# Side-chain edits in a minibinder against a Flammeovirga HPt domain

The target is an HPt domain-containing protein from Flammeovirga.

Target sequence: MEKTRIDLTYLETFAGGDKNFIKEMMERFLSDAPIQLTEIKQGIESKDWKVAYKSLHSFKSSVNFIAIQKIKDHVLSMEKMAKAEKDLDQLPQEYDKLENEIQLLINELKINLI

Starting minibinder: SEARQRKARRLLLEATALAREAGNRSMARVITAHFGPAVANEDDFSDQDEDILVGLIEYLRRTIRRLRAQ

The predicted pose of the binder on its target:
């Protein structure tokens, strides 16, 4: 079985068998993630590290419900780089990797919701 | 910090109350068991805990609105 980027274990702990809760959290991510990624990209491209940090911090909250640890760690790593203003020359490449990972996650979520 | 702990307590109480109002006693119990210790131990309430509680509150408010609109 192919490895998925979705990890719903945390949400399932709170859902108490409520499938509508899980579905709505997934739908919220699908709605918000493209907008949040655009904000991150704009912060990095404009070298506005406060915007980059704040948008990554907000996106970290979004992935915490939905994504495997690898993706959560990637967002956390980028957030730390932006906050500390350390290794900033790596952020554009890390964003491209993240965008690809999130697009694959989005596709998987859409399939899961069918 | 005291401000963060006050926020954590408020979020916990709100999420628990909303879960009960939505008729989801199981969720109310799990919320209390999972977050109660973190809220009680000043520095144990993480950013992730806050995000989960905010998400639960938003979900439960939508659920209650749907139930009342039936």
């Amino acid at each position: 079985m192919e490895k998925t980027r979705i990890d719903l274990t945390y949400l399932e702990t709170f859902a108490g068998g409520d499938k509508n809760f899980i579905k709505e959290m997934m739908e919220r991510f699908l709605s918000d993630a493209p907008i949040q990624l655009t904000e991150i990209k704009q912060g990095i491209e404009s070298k506005d590290w406060k915007v980059a940090y704040k948008s990554l911090h907000s996106f970290k909250s979004s992935v915490n419900f939905i994504a495997i640890q690898k993706i959560k760690d990637h967002v956390l790593s980028m957030e730390k780089m932006a906050k500390a203003e350390k290794d900033l020359d790596q952020l554009p490449q890390e964003y491209d990797k993240l965008e690809n990972e999130i697009q694959l996650l989005i596709n998987e979520l859409k399939i899961n919701l069918i | 910090s005291e401000a963060r702990q006050r926020k954590a307590r408020r979020l916990l109480l709100e999420a628990t109350a909303l879960a009960r109002e939505a008729g989801n006693r199981s969720m109310a119990r799990v919320i209390t068991a999972h977050f109660g210790p973190a809220v009680a131990n000043e520095d144990d309430f993480s950013d992730q805990d806050e995000d989960i509680l905010v998400g639960l509150i938003e979900y439960l408010r939508r659920t209650i609105r749907r139930l009342r609109a039936q």

Every structure and outcome below is a computed prediction, and none has been measured in an experiment.

## Design 1

What happens when the starting binder receives Q48Y and R66K, both in helix 3?

Result: The pair is predicted to weaken binding, so the starting design remains the incumbent, the best design so far. One edit exchanges an amide for a bulky aromatic ring, while the other preserves a positive charge. Neither binder can be placed reliably on the target, so contacts cannot explain the difference.

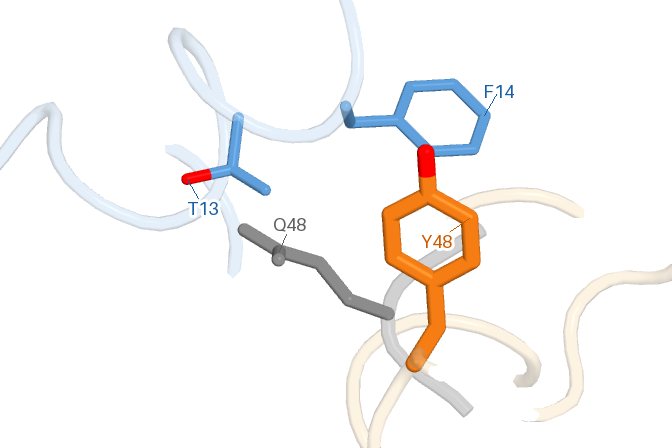
Q48Y near target T13 and F14, with the old binder laid onto the new pose, the old side chain in gray, the new one in orange and target residues in blue. The close-ups each come from a single predicted structure, whose polar contacts are dashed; the description keeps to bonds found in a majority of the models.

## Design 2

How does the binder respond to D51S, which replaces an acid in helix 3 with a small, neutral side chain?

Result: The calculation strongly favors the edit. The complex now has a well-defined predicted arrangement, in which binder S51 hydrogen-bonds to target R28 through both backbone and side chain. These bonds may help, as may removing a negative charge that could repel nearby target D32. This design becomes the incumbent.

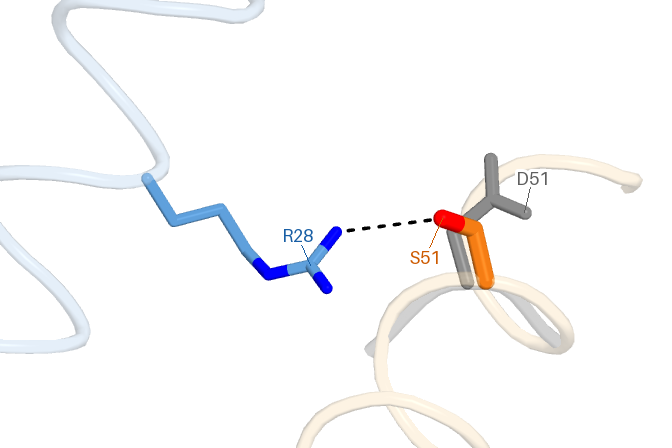
D51S beside target R28, with the old binder superimposed on the new pose.

## Design 3

What is the effect of combining F45Y, in a binder loop, with S51R in helix 3?

Result: The predicted effect is positive, and both edits carry forward. Binder R51 gives up the serine's hydrogen bonds to target R28 and instead lies against target D32, forming a salt bridge. Binder residue 45 only grazes target H57 with either ring. Elsewhere, binder Q48 gains packing against target S62, while binder H34 loses it against target N64. The new charge pair is a plausible cause, but the edits are not tested separately.

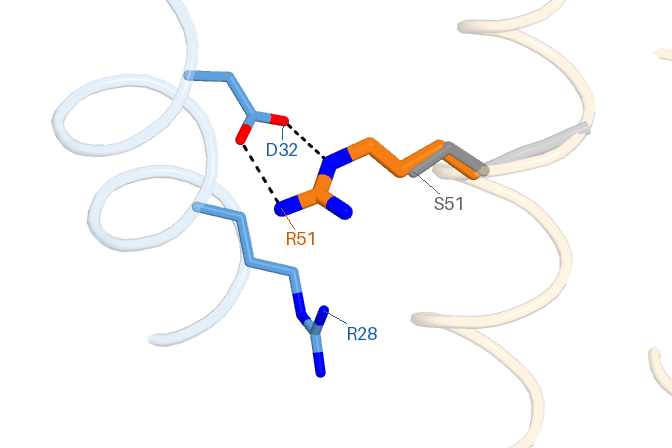
S51R with target R28 and D32.

## Design 4

Does removing a side chain from binder helix 2, through V30G, change the prediction?

Result: Predicted binding is about the same, and the incumbent stays. Binder V30 rests against target T13 and F14, whereas glycine only brushes F14. Binder H34 and F35 also lose their packing against that ring. New contacts may compensate: binder S26 hydrogen-bonds to the backbone of target T13, the backbones of binder M27 and target F14 bond to each other, and binder H34 meets target N64 again.

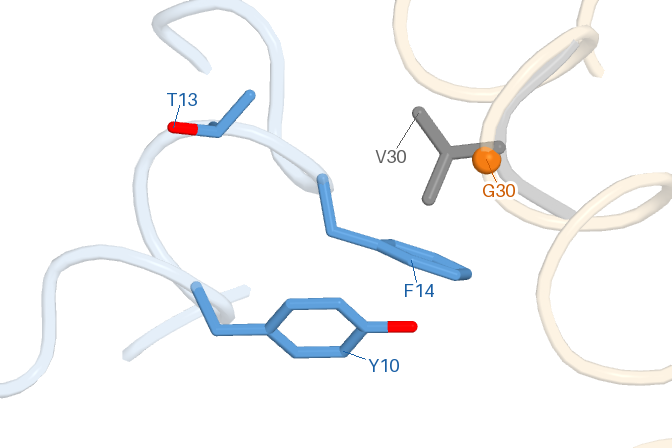
V30G with target Y10, T13 and F14.

## Design 5

How does N24L fare, placing a hydrophobic side chain of similar size in a binder loop?

Result: The calculation disfavors it, so N24 is retained. The asparagine hydrogen-bonds to the backbone of target A15; leucine cannot do so and finds no lasting contact. Binder F35 shifts from target F14 to F65, and packing is lost between binder L56 and target F14 and between binder Y59 and target D18. The loop's hydrogen bond may therefore help position the neighboring helices.

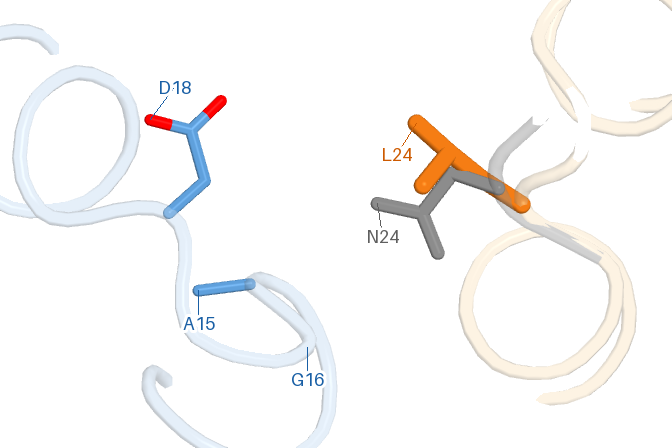
N24L with target A15, G16 and D18.

## Design 6

What follows from V30Y, which puts a large aromatic ring on binder helix 2?

Result: The predicted effect is neutral, and the incumbent keeps valine. Tyrosine preserves the packing against target T13 and F14 and extends it to Y10, while binder S26 gains a hydrogen bond to the backbone of target T13. There seems to be room for a ring here, but covering more surface brings no computed advantage.

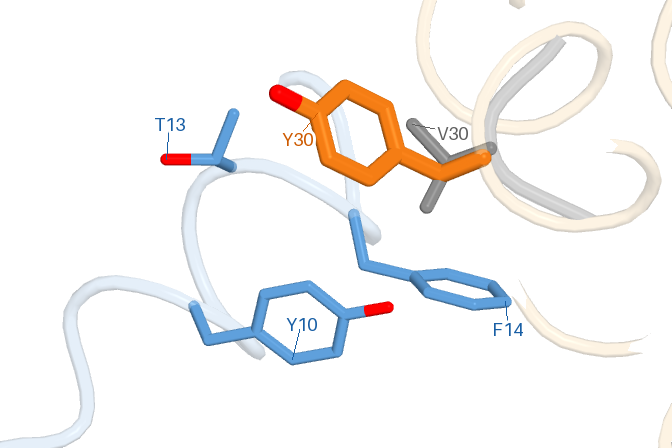
V30Y beside target Y10, T13 and F14.

## Design 7

In binder helix 3, Q48M exchanges an amide for a thioether of similar length. What does the calculation make of it?

Result: The edit is predicted to weaken binding greatly and is dropped. Binder Q48 hydrogen-bonds to target D32, Q36 and S62 while fitting against S58, S61 and S62. With methionine, the binder has no dependable placement at all. Methionine has the reach but lacks the amide's hydrogen-bonding ability, which suggests that this polar patch needs a polar partner.

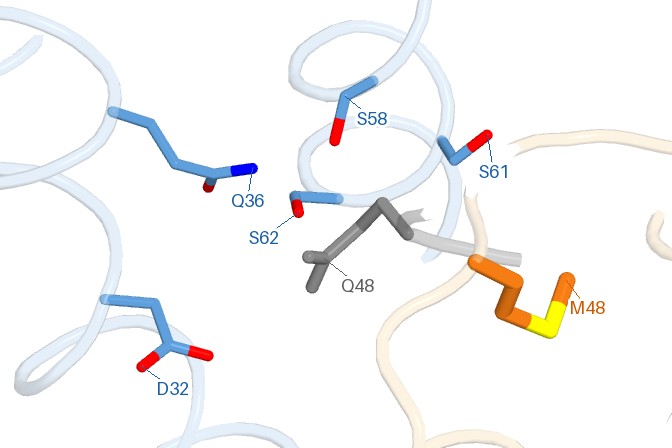
Q48M with target D32, Q36, S58, S61 and S62.

## Design 8

What does R66S do by removing a positive charge near the end of binder helix 3?

Result: The calculation is essentially indifferent, and the incumbent stands. Binder R66 makes only glancing contact with target N20, and serine has no persistent partner on the target. The position appears too peripheral for its length or charge to matter much.

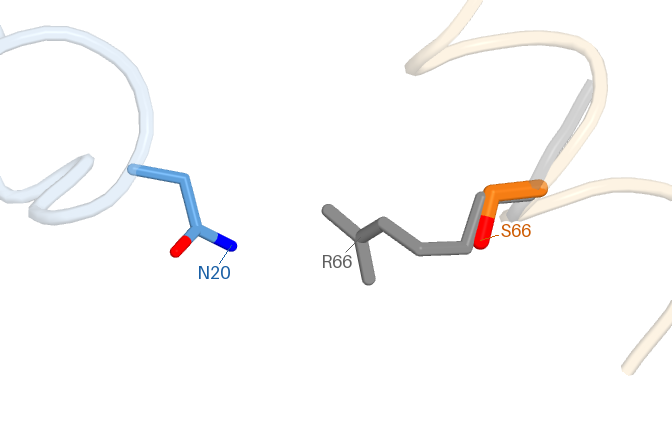
R66S near target N20.

## Design 9

How does Y59R, an exchange of an aromatic residue for a basic one in binder helix 3, affect the prediction?

Result: The predicted effect is strongly negative, so Y59 stays. The tyrosine lies against target D18, N20, F21 and E24, hydrogen-bonding to D18 and to the backbone of F21. Arginine still contacts target N20 and F21 and forms salt bridges with D18 and E24. Binder M27 loses its packing against target F21, although binder V30 and I52 gain contact with target Y10 and M25, respectively. Salt bridges from a flexible side chain apparently cannot replace the fit of a rigid ring and its hydroxyl.

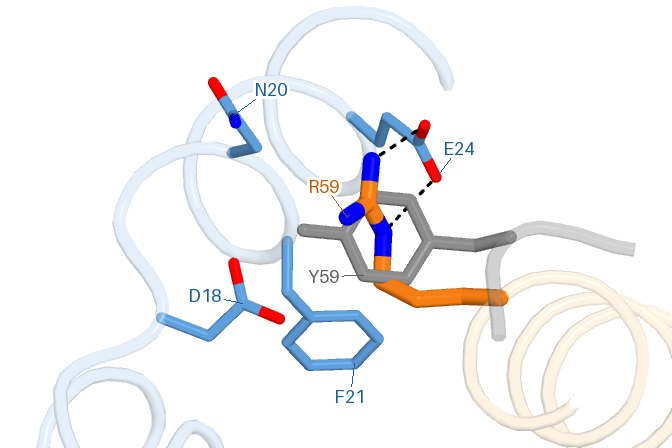
Y59R among target D18, N20, F21 and E24.

## Design 10

What comes of L56I, which swaps leucine for its isomer in binder helix 3?

Result: The edit is predicted to strengthen binding, and this design becomes the incumbent. Both side chains sit against target F14 and F21, and the only contact change is that binder V30 no longer packs against target T13. The contacts therefore do not explain the gain. Isoleucine branches closer to the backbone and may fit the aromatic surface better.

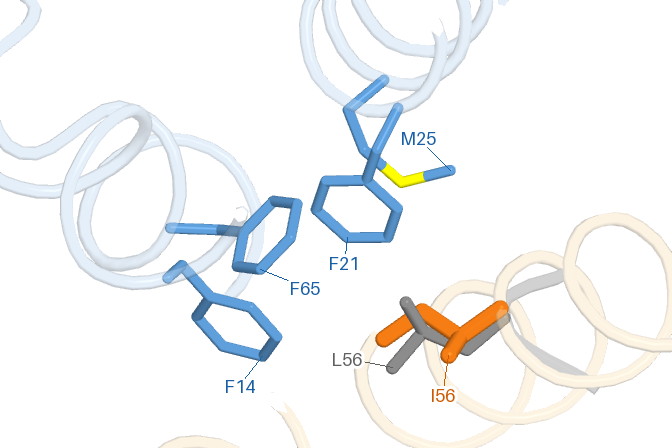
L56I with target F14, F21, M25 and F65.

## Design 11

Does it matter if D49H replaces an acid in binder helix 3 with an imidazole ring?

Result: Predicted binding hardly changes, and D49 is kept. Either residue hydrogen-bonds to target S61. Histidine also leans against that serine, and the backbone of binder Q48 gains a hydrogen bond to target S58. A polar partner for target S61 may be enough here, with no need for a negative charge.

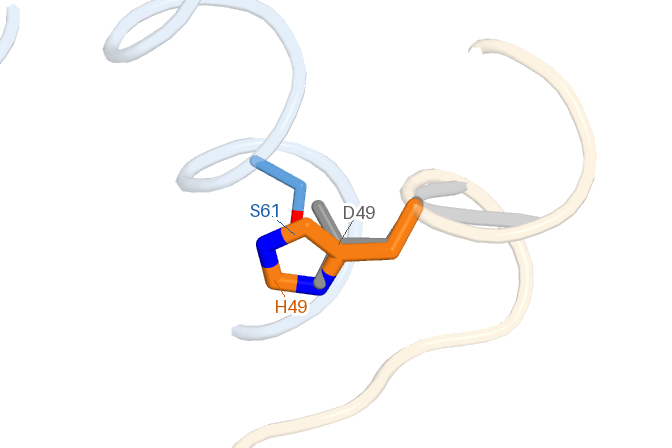
D49H beside target S61.

## Design 12

What happens when V30N introduces a polar amide into binder helix 2?

Result: The design is computed to be about level with the incumbent, which stays. Asparagine keeps valine's contact with target F14 and adds a hydrogen bond to the backbone of target T13. That bond may only repay the cost of taking the amide out of water. As with glycine and tyrosine, the position seems permissive.

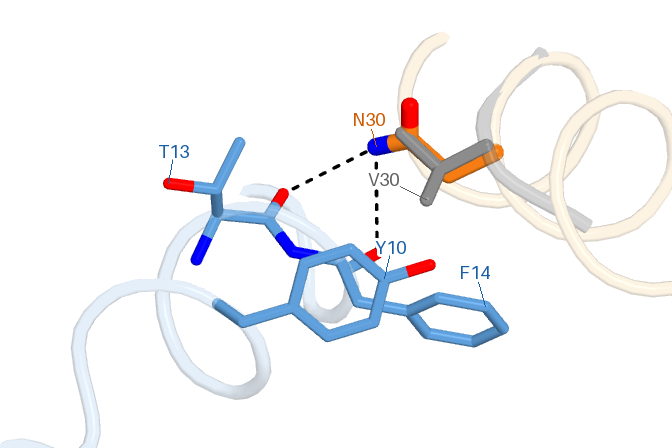
V30N with target Y10, T13 and F14.

## Design 13

How do Q48L and E58R, both in binder helix 3, fare together?

Result: The calculation strongly disfavors the pair, and neither edit is kept. The binder no longer has a reliable position on the target. Leucine cannot reproduce the hydrogen bonds from binder Q48 to target D32, Q36 and S62, whereas binder E58 only skims target R28 to begin with. Design 7 makes Q48L the likelier cause, but placing a positive charge near target R28 could also contribute.

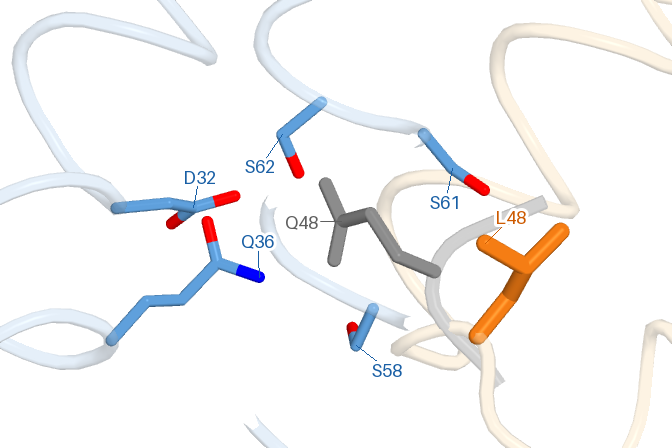
Q48L with target D32, Q36, S58, S61 and S62.

## Design 14

What is the outcome of I56K, which gives binder helix 3 a long, charged side chain?

Result: A large weakening of binding is predicted, so I56 remains. Isoleucine nestles against target F14 and F21, while the lysine variant yields no trustworthy arrangement of the complex. Burying an ammonium group against these nonpolar rings would strip it of water, a cost that probably accounts for the loss.

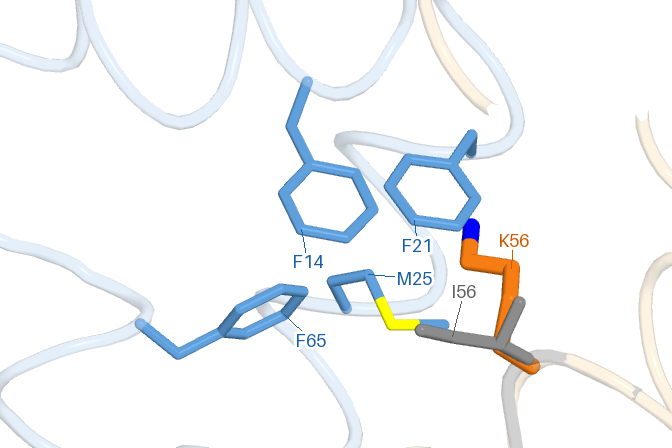
I56K with target F14, F21, M25 and F65, the variant superimposed on the earlier design's pose.

## Design 15

How does the prediction respond when Q48S shortens a side chain in binder helix 3?

Result: The predicted effect is neutral, and the incumbent keeps Q48. Serine loses the hydrogen bond to target D32 but preserves those to Q36 and S62. Its packing narrows to target S58, with which it also forms hydrogen bonds involving side chains and backbones. Compared with methionine in design 7, this suggests that hydrogen bonding matters more than size at binder position 48.

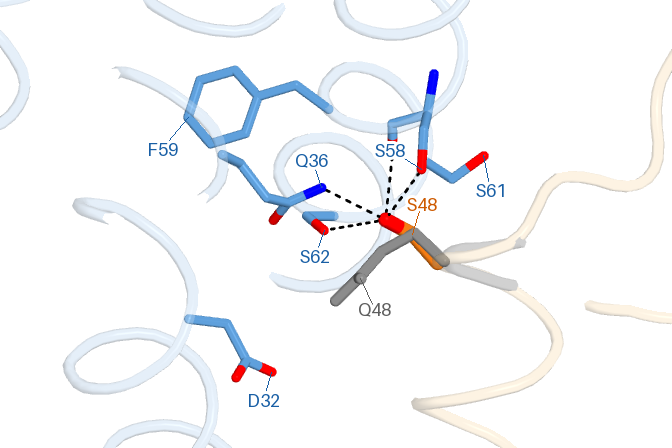
Q48S among target D32, Q36, S58, F59, S61 and S62.

## Design 16

What does R62K change by trading one basic residue for another in binder helix 3?

Result: The calculation shows no clear preference, so R62 stays. Arginine and lysine each form a salt bridge with target E24. A positive charge on a long side chain appears sufficient, without any special need for arginine's guanidinium group.

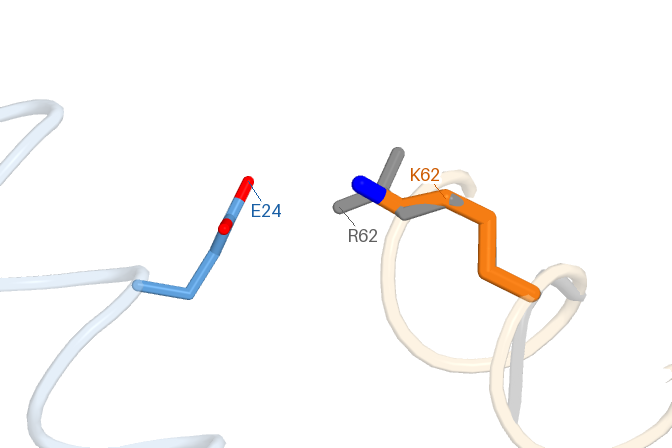
R62K beside target E24.

## Design 17

What follows when H34V replaces a ring in binder helix 2 with a short, branched side chain?

Result: The edit is predicted to weaken binding and is not adopted. Binder H34 hydrogen-bonds to target Y10 and fits against Y10, F14 and F65. Valine scarcely reaches target Y10 and F14 and cannot make that bond. A new hydrogen bond from binder S26 to the backbone of target T13 seems unable to offset the lost reach and polarity.

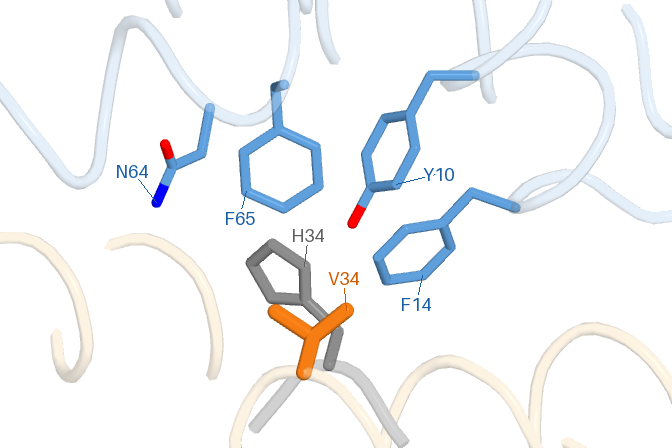
H34V with target Y10, F14, N64 and F65.

## Design 18

How does V30I fare, lengthening a side chain in binder helix 2 by one carbon?

Result: Predicted binding is about unchanged, and the incumbent is retained. Isoleucine touches target T13 as well as F14, where valine rests against F14 alone. As with the other edits at binder position 30, the local contacts change with little computed consequence.

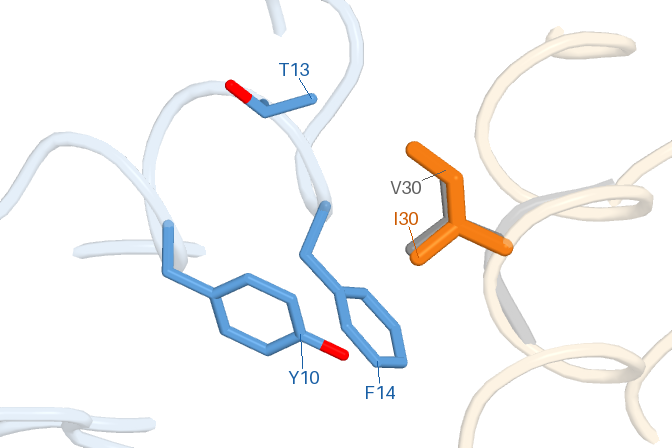
V30I beside target Y10, T13 and F14.

## What the predictions favor

The best design overall is design 10, which carries F45Y, D51R and L56I relative to the start and is predicted to bind far more strongly.

Final sequence: SEARQRKARRLLLEATALAREAGNRSMARVITAHFGPAVANEDDYSDQDERILVGIIEYLRRTIRRLRAQ

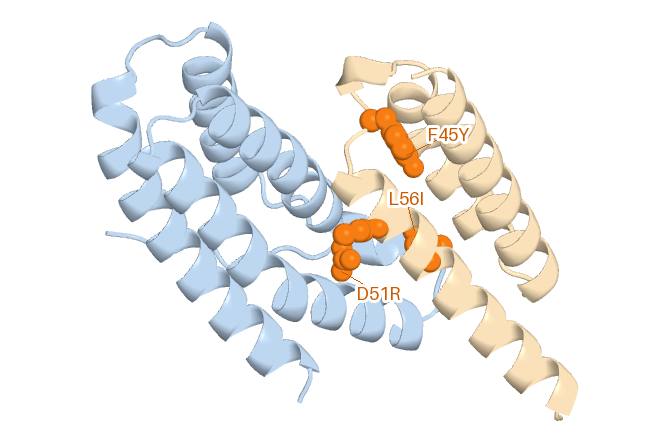
The whole final complex, with the target in pale blue, the binder in pale orange and the side chains that differ from the start as orange spheres.

On the target's aromatic surface, the predictions favor close packing. Binder position 56 calls for a hydrophobic residue against target F14 and F21, with isoleucine preferred to leucine. Binder H34 combines ring contacts with a hydrogen bond to target Y10, and binder Y59 does likewise around target D18 and F21. Binder M27, I31, F35 and I52 complete this surface, though none is tested by an edit.

The target's polar sites favor matching partners. Binder position 48 needs a hydrogen-bonding side chain, glutamine or serine, facing target Q36, S58 and S62, and binder N24 suits the backbone of target A15. At binder position 51, serine is strongly preferred to aspartate, and arginine paired with target D32 does better still when introduced alongside F45Y. Binder position 49 accepts aspartate or histidine, position 62 accepts arginine or lysine, and positions 30 and 66 tolerate each single edit tried.

The predictions argue against a hydrophobic residue at binder position 24 or 48, an acid at 51, lysine at 56, and replacing the rings at 34 and 59 with valine and arginine, respectively, even when new salt bridges are on offer.